# A nanobody on the β-sheet of a UPF0145 protein

The surface this nanobody covers is mostly β-sheet, a mix of aliphatic, polar and charged side chains with a loop alongside. It belongs to the UPF0145 protein J4G00_10665 from an Actinomycetes bacterium.

Target sequence: MLLSTTSEVPGHTITAYKGMVISQVTAGRHLGKDVLAGVRDVFGGRSKSLEKDLEAARQQALSELAAKAQQIGANAVVGIRLDMENVAGSMLLFVGQGTAVTATRG

Starting nanobody: QVQLVESGGGSVQAGGSLRLSCAASGSPFIIIFMGWYRQAPGKQRELVAAILNNGQIIYADFVKGRFTISRDNAKNTVYLQMNSLKPEDTAVYYCKALVIGLLPPNSRRSYWGQGTQVTVSS

Predicted complex (target, then binder):
């Protein structure tokens, strides 16, 4: 599964457009407690734990886009956009969207 | 354009129940999430409950099992069953939807309802 933030897949030609795909991953259940205890994050592993949680959510959102694209017969996703939405206080929602396509080398 | 219409608010005594509903309609769209927020006088608007496109449900901690969110996908409608209401639940309740529009495609927008008053008396 090829993933691109542009409208193209390098070294490939798009042969069919299969449709839009969307992914959603929540992050930051622990951020609510971290915000309330925010002073500790200056020197602690909580910053590294937070970064790991956000990176995991980002990667999961991309993985879910790829899986949904494969389910509709695509081998690539183009025009990928991944944004965060604040749902509540410290809870973030990663929303991925893109266009699932078939692409062949050349 | 997407329009949200809330209903079901009103006044009840403490311990009572209310059921809110919110229907989304308009131009073709895909719902990313729908949910309920509330705002009491002098306070910031806060999440009560939300249901995501993938079926995941989020409740604020203060709900403590008293409220239940549900949806009817055929009607693009979400419901909030509020039981064991307390005076501190008094607020204006707002429906929110985050959508991706299909005309034009890939346009992401959020919409709010006009709000419905919930009043819980001692």
């Amino acid at each position: 599964m090829l993933l691109s933030t542009t409208s193209e897949v390098p070294g490939h030609t798009i042969t069919a457009y299969k449709g839009m795909v969307i992914s959603q991953v929540t992050a930051g259940r622990h951020l609510g407690k971290d915000v309330l205890a925010g002073v500790r994050d200056v020197f602690g592993g909580r910053s590294k734990s937070l970064e790991k949680d956000l990176e995991a959510a980002r990667q999961q959102a991309l993985s879910e886009l790829a899986a949904k694209a494969q389910q509709i017969g695509a081998n690539a996703v183009v025009g990928i956009r991944l944004d965060m939405e604040n749902v509540a206080g410290s809870m973030l929602l990663f929303v991925g969207q893109g266009t699932a396509v078939t692409a062949t080398r050349g | 354009q997407v329009q949200l219409v809330e209903s079901g608010g009103g006044s009840v005594q403490a311990g009572g129940s209310l059921r809110l509903s919110c229907a989304a309609s308009g131009s073709p769209f895909i719902i990313i999430f729908m949910g309920w927020y509330r705002q009491a006088p002098g306070k910031q608007r806060e999440l009560v409950a939300a249901i995501l496109n993938n079926g995941q449900i989020i409740y604020a901690d203060f709900v403590k099992g008293r409220f239940t969110i549900s949806r009817d996908n055929a009607k693009n409608t979400v419901y909030l069953q509020m039981n064991s209401l307390k005076p501190e639940d008094t607020a204006v309740y707002y429906c929110k939807a985050l959508v991706i529009g299909l005309l034009p495609p890939n346009s992401r927008r959020s919409y709010w309802g006009q709000g419905t008053q919930v009043t819980v008396s001692s």

Every structure and every effect on binding here is computed by a predictive model, not measured. Residues are numbered sequentially along each chain, without an antibody numbering scheme. Each step makes substitutions in the baseline, the best nanobody so far.

## CDR2 and the base of CDR3

What happens with N53R/K96R, in CDR2 and CDR3 respectively? The pair outperforms the starting design in silico and becomes the baseline. Binder K96 only grazed target N86, whereas arginine hydrogen-bonds to that residue's backbone and forms a salt bridge with target E85. Position 53 keeps its backbone hydrogen bond to target Q24, while binder L52 loses target L93. The new polar contacts may help, but the pair shares the credit.

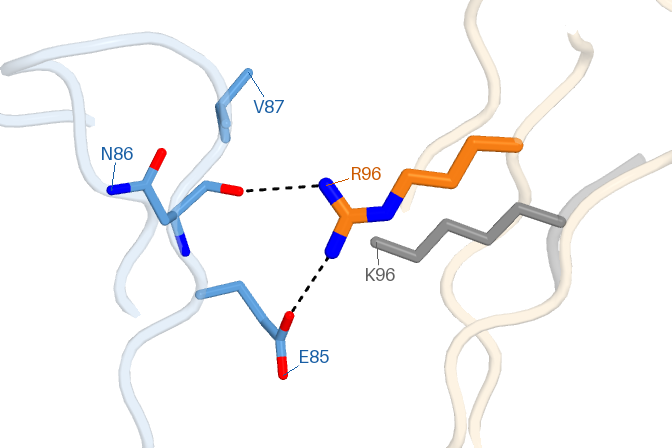
K96R beside target E85, N86 and V87, with the old side chain gray, the new one orange and target residues blue. Here and below, any dashes link polar atoms that lie close in one sampled model; the text follows the consensus of the predictions, so the two can differ.

How does L52F/Y59H fare in CDR2? It comes out about level, so the baseline stays. Phenylalanine keeps leucine's contact with target Q24 and also reaches L93. However, H59 lacks tyrosine's faint touch on target V35 and L36, and binder N54 loses its backbone hydrogen bond to Q24. Gains and losses may cancel.

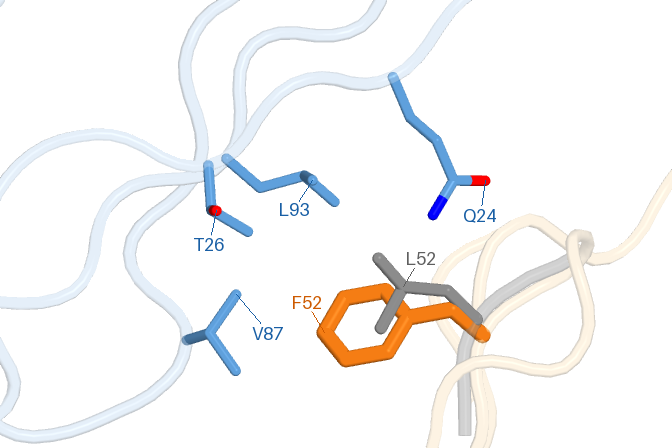
L52F with target Q24, T26, V87 and L93.

## CDR1 and CDR3 over the sheet

What about two tryptophans, F33W/I100W? This variant underperforms badly in silico and is dropped. In the baseline, F33 in CDR1 rests on target V87, and I100 in CDR3 lies against target I22 and Q97. The variant cannot be placed reliably on the target. Either large ring might crowd the sheet, but there are no new contacts to inspect.

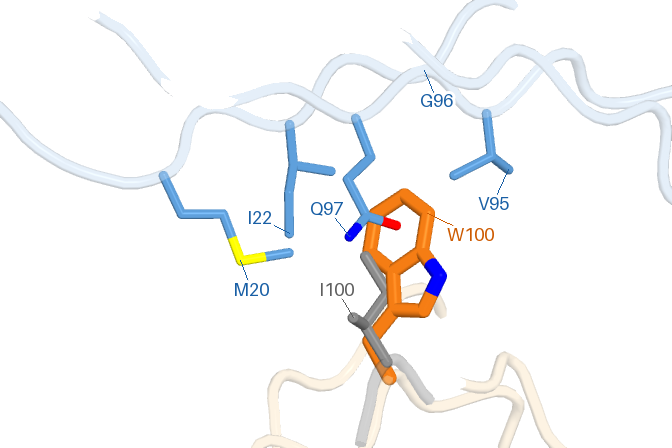
I100W near target M20, I22, V95 and Q97.

Does L98K/I100Q change the picture in CDR3? It underperforms by a wide margin, again without a trustworthy pose, and is discarded. Binder L98 lay against target E85, so lysine might seem a natural partner for that acid. Yet the pair makes two neighboring hydrophobic side chains polar, which plausibly weakens the predicted packing.

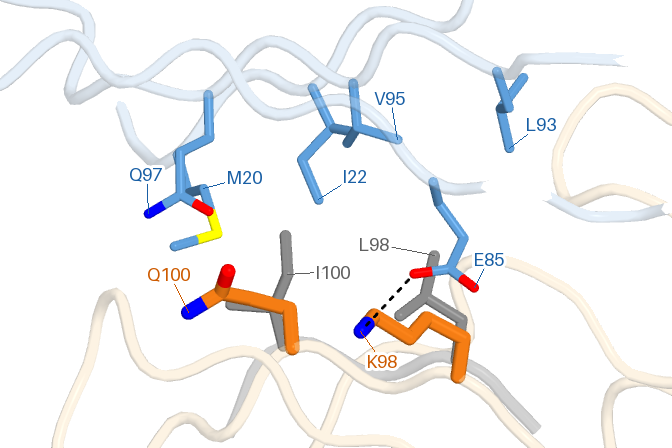
L98K and I100Q with target I22, E85, V95 and Q97.

## Around target Q24 and the acidic patch

Where does L52I/P105D, spanning CDR2 and CDR3, land? It outperforms the baseline in silico and replaces it. Isoleucine touches target L93 as well as Q24, and binder R53 now leans on Q24. Proline had no stable partner, while aspartate brushes target R81, a suitable neighbor for a negative charge. F52 also reached L93 without an overall gain, so that contact alone may not explain the result.

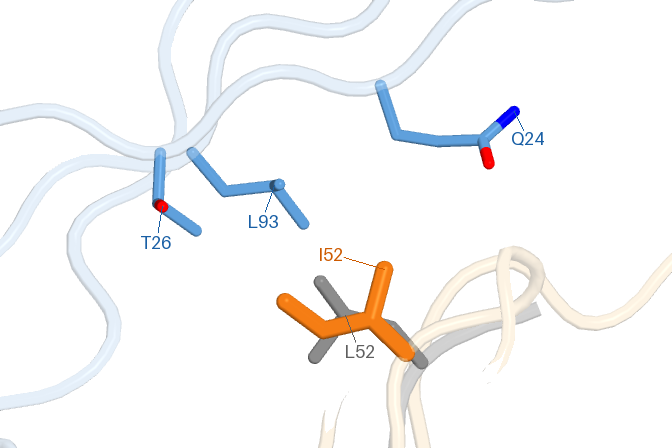
L52I among target Q24, T26 and L93.

How does the design respond to R53K/I100M? It underperforms, and the baseline holds. Arginine lay across target I22 and Q24, but lysine reaches only Q24. Methionine keeps isoleucine's contacts with target I22 and Q97 and adds M20. Lysine's shorter reach or methionine's flexibility could be the cost; this step cannot separate them.

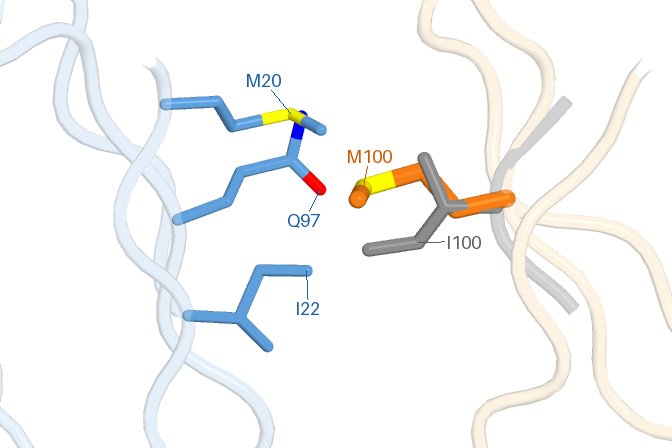
I100M beside target M20, I22 and Q97.

What does the reversion R96K do on its own? It makes little difference in silico, and R96 stays. Lysine loses the hydrogen bond to the target N86 backbone but retains the salt bridge with E85. Meanwhile, binder R108 trades its hydrogen bond with target Q97 for a bridge to E85, and binder D105 gains a backbone hydrogen bond to target R81. Either positive side chain appears adequate in this background.

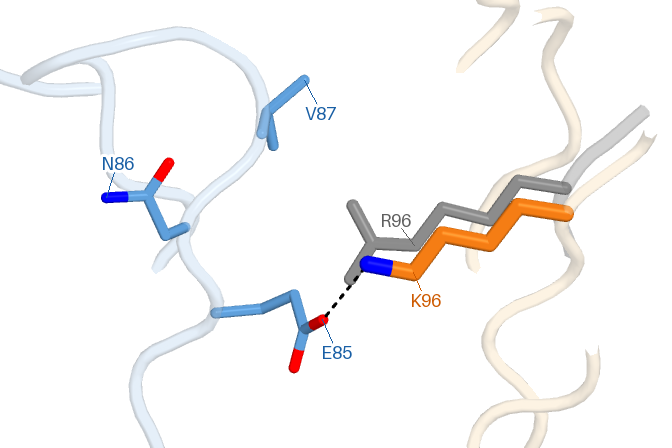
R96K with target E85, N86 and V87.

And I30M/R53T, in CDR1 and CDR2? The pair underperforms and is set aside. Methionine meets target I22 just as isoleucine did. Threonine hydrogen-bonds to target Q24 but gives up arginine's packing against I22 and Q24, and binder I32 shifts from I22 to Q24. Thinner coverage of I22 may matter, although several small contacts appear elsewhere.

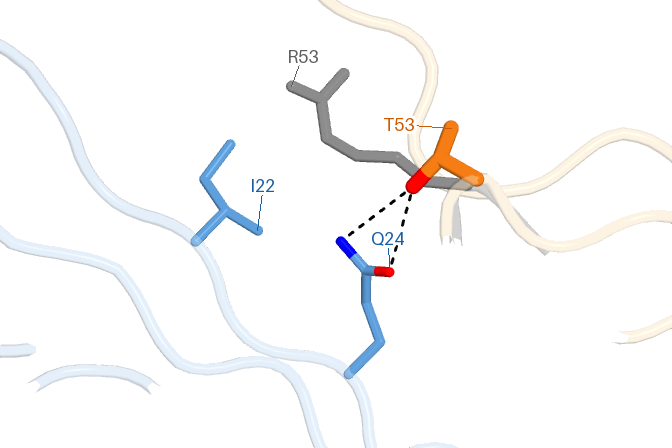
R53T next to target I22 and Q24.

## Across target I22, V95 and Q97

What comes of I100N/R108Y in CDR3? In silico it underperforms, leaving the baseline unchanged. Asparagine replaces packing against target I22 and Q97 with a hydrogen bond to Q97, and binder R53 also leaves I22. Tyrosine still covers target D83 and V95 and bonds to Q97. It avoids arginine's like-charge encounter with target R81, but loses the D83 salt bridge and the hydrogen bond to the V95 backbone. Either substitution could be responsible.

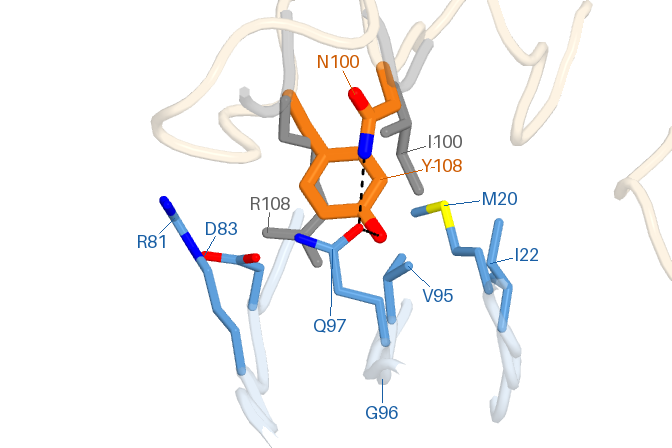
I100N and R108Y with target I22, R81, D83, V95 and Q97.

How does I32V/I58V, trimming a carbon from CDR1 and CDR2 alike, turn out? It underperforms and is not kept. V32 still touches target V95 but no longer I22, V58 stays on target M91, and the nanobody shifts position. The smaller side chains probably fill the interface less well.

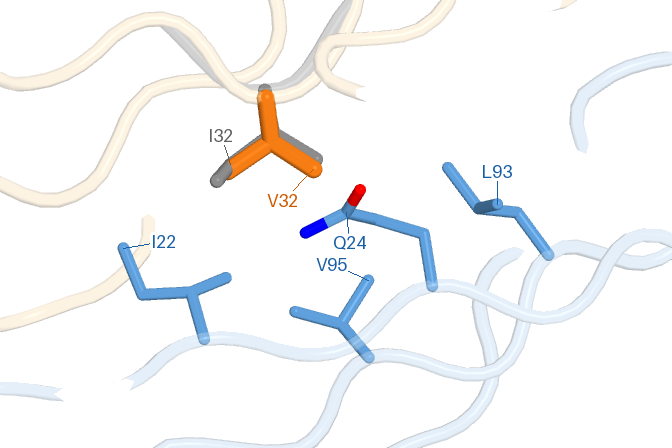
I32V near target I22, Q24, L93 and V95.

What follows from L98I alone in CDR3? It outperforms the baseline in silico and is carried forward. Both isomers lie against target E85, but the pose moves. Binder I100 gains target V95, while binder I32 leaves I22, R53 loses its packing against Q24, and N106 loses a backbone hydrogen bond to Q97. Binder R53 and R109 also approach the like-charged target K68 and R81, respectively. The contacts do not explain the gain; isoleucine's β-branch may shape the loop more favorably.

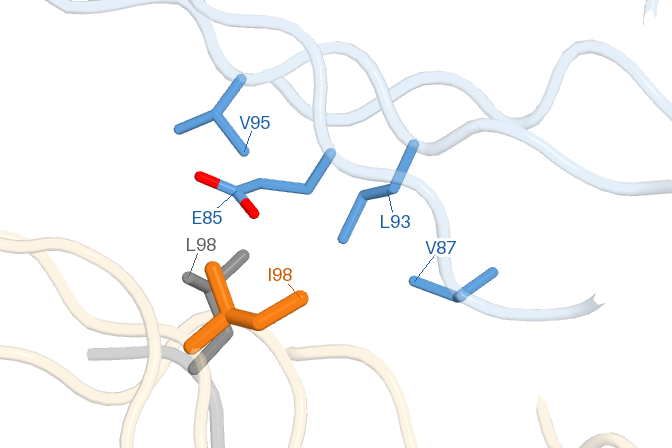
L98I with target E85, V87, L93 and V95.

What is the effect of R53I in CDR2? The variant underperforms sharply, so arginine remains. Isoleucine removes the positive charge near target K68 and makes contact with Q24, both seemingly helpful. Since this substitution comes alone, position 53 clearly matters to the prediction, though these contacts do not show why.

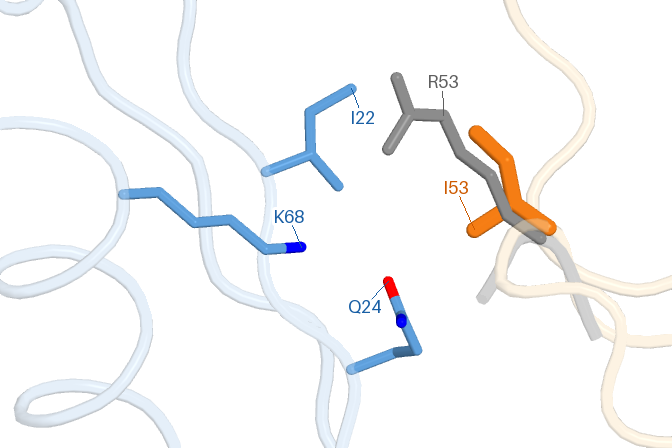
R53I near target I22, Q24 and K68.

How do two leucines in CDR3, G101L/R108L, compare? They outperform the baseline in silico and join it. R108 had no persistent contact in the shifted pose, whereas leucine settles against target D83 and V95. Position 101 has no steady partner before or after. Elsewhere, binder I30 gains target M20, R53 returns to Q24, and Q56 hydrogen-bonds to T26, although I100 leaves V95 and R109 loses its salt bridge with D83. L108 is the more visible contributor, but replacing glycine could also stiffen the loop.

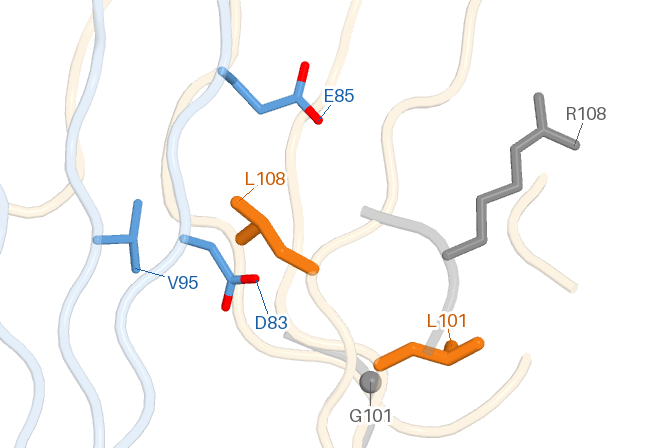
G101L and R108L with target D83, E85 and V95, the old binder laid onto the new pose.

## CDR2, the target loop and the center of the sheet

Does N54S in CDR2 make a difference? Performance in silico is essentially unchanged, and N54 is retained. Serine preserves the backbone hydrogen bond to target Q24, though binder I52 loses target L93. A bond made through the main chain may depend little on which small polar side chain is present.

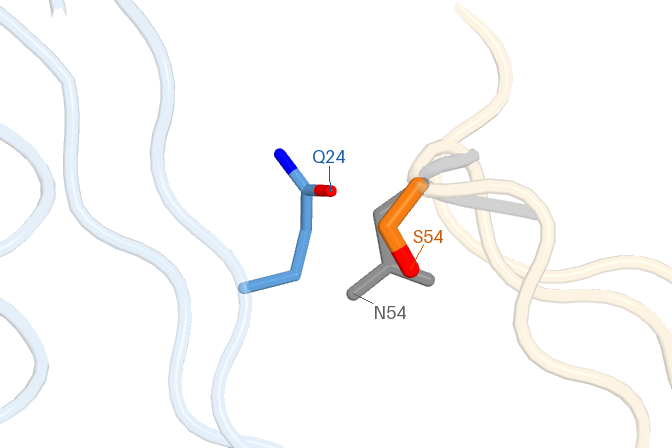
N54S beside target Q24.

What about the adjacent CDR2 pair Q56H/I57L? It roughly matches the baseline and is not adopted. Glutamine hydrogen-bonded to target T26 and the G38 backbone, while histidine only skims target V39. Position 57 loses a faint touch on G38, and binder Y59 loses its main-chain hydrogen bond with target A37. These peripheral contacts seem to add little to predicted binding.

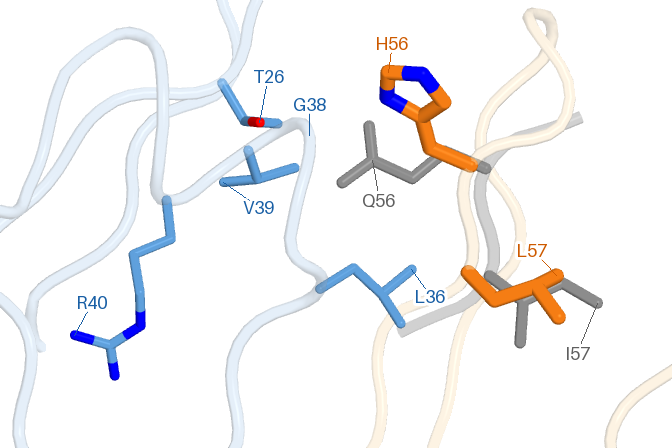
Q56H and I57L near target T26, L36, G38 and V39.

How does F33D in CDR1 perform? It underperforms severely in silico and is rejected. Phenylalanine covered target V87 and L93; with aspartate, no dependable pose emerges. A short, charged side chain probably cannot replace the ring against these hydrophobic residues.

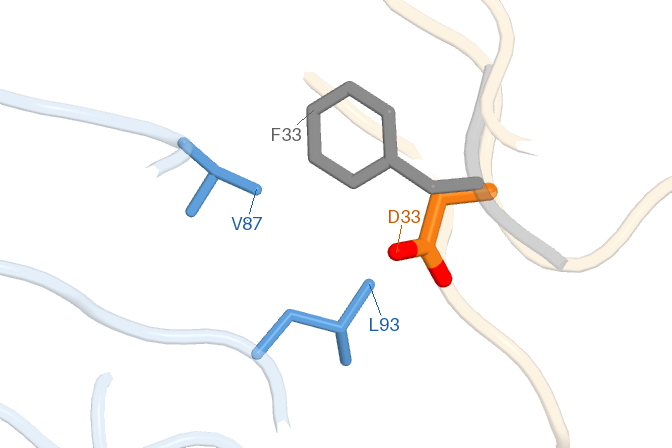
F33D with target V87 and L93, the variant laid onto the earlier design's pose.

## What this target wants from a binder

The best design carries L52I/N53R/K96R/L98I/G101L/P105D/R108L. It far outperforms the start in silico, with a confidently predicted interface.

Its sequence: QVQLVESGGGSVQAGGSLRLSCAASGSPFIIIFMGWYRQAPGKQRELVAAIIRNGQIIYADFVKGRFTISRDNAKNTVYLQMNSLKPEDTAVYYCRAIVILLLPDNSLRSYWGQGTQVTVSS

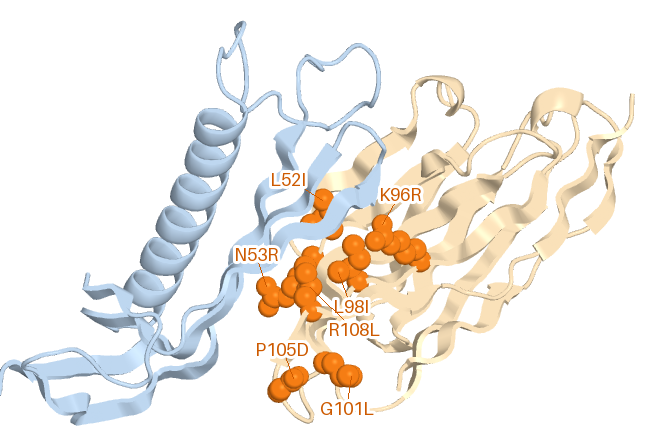
The final complex, with the target pale blue, the binder pale orange and side chains that differ from the start as orange spheres.

The predictions favor well-fitted hydrophobic side chains across the sheet: binder F33 over target V87 and L93, I30 and I100 around target M20 and I22, I32 and L108 on target V95, and I58 on target M91. Beside target E85, they prefer isoleucine to leucine at binder position 98, and accept either arginine or lysine as the salt-bridge partner at 96. Near target Q24, they favor arginine at binder position 53, despite nearby target K68, with I52 alongside.

The nanobody's framework adds Y37, bonded to the target V87 backbone, and L47 against target A88, though neither is varied here. Binder positions 54, 56 and 57 look more forgiving.

The clearest substitutions to avoid are aspartate at 33 and isoleucine at 53. Replacing I100 or shrinking I32 and I58 also looks unfavorable, though that evidence comes only from paired changes. On this surface, predicted binding seems to depend more on side-chain fit than on extra hydrogen bonds.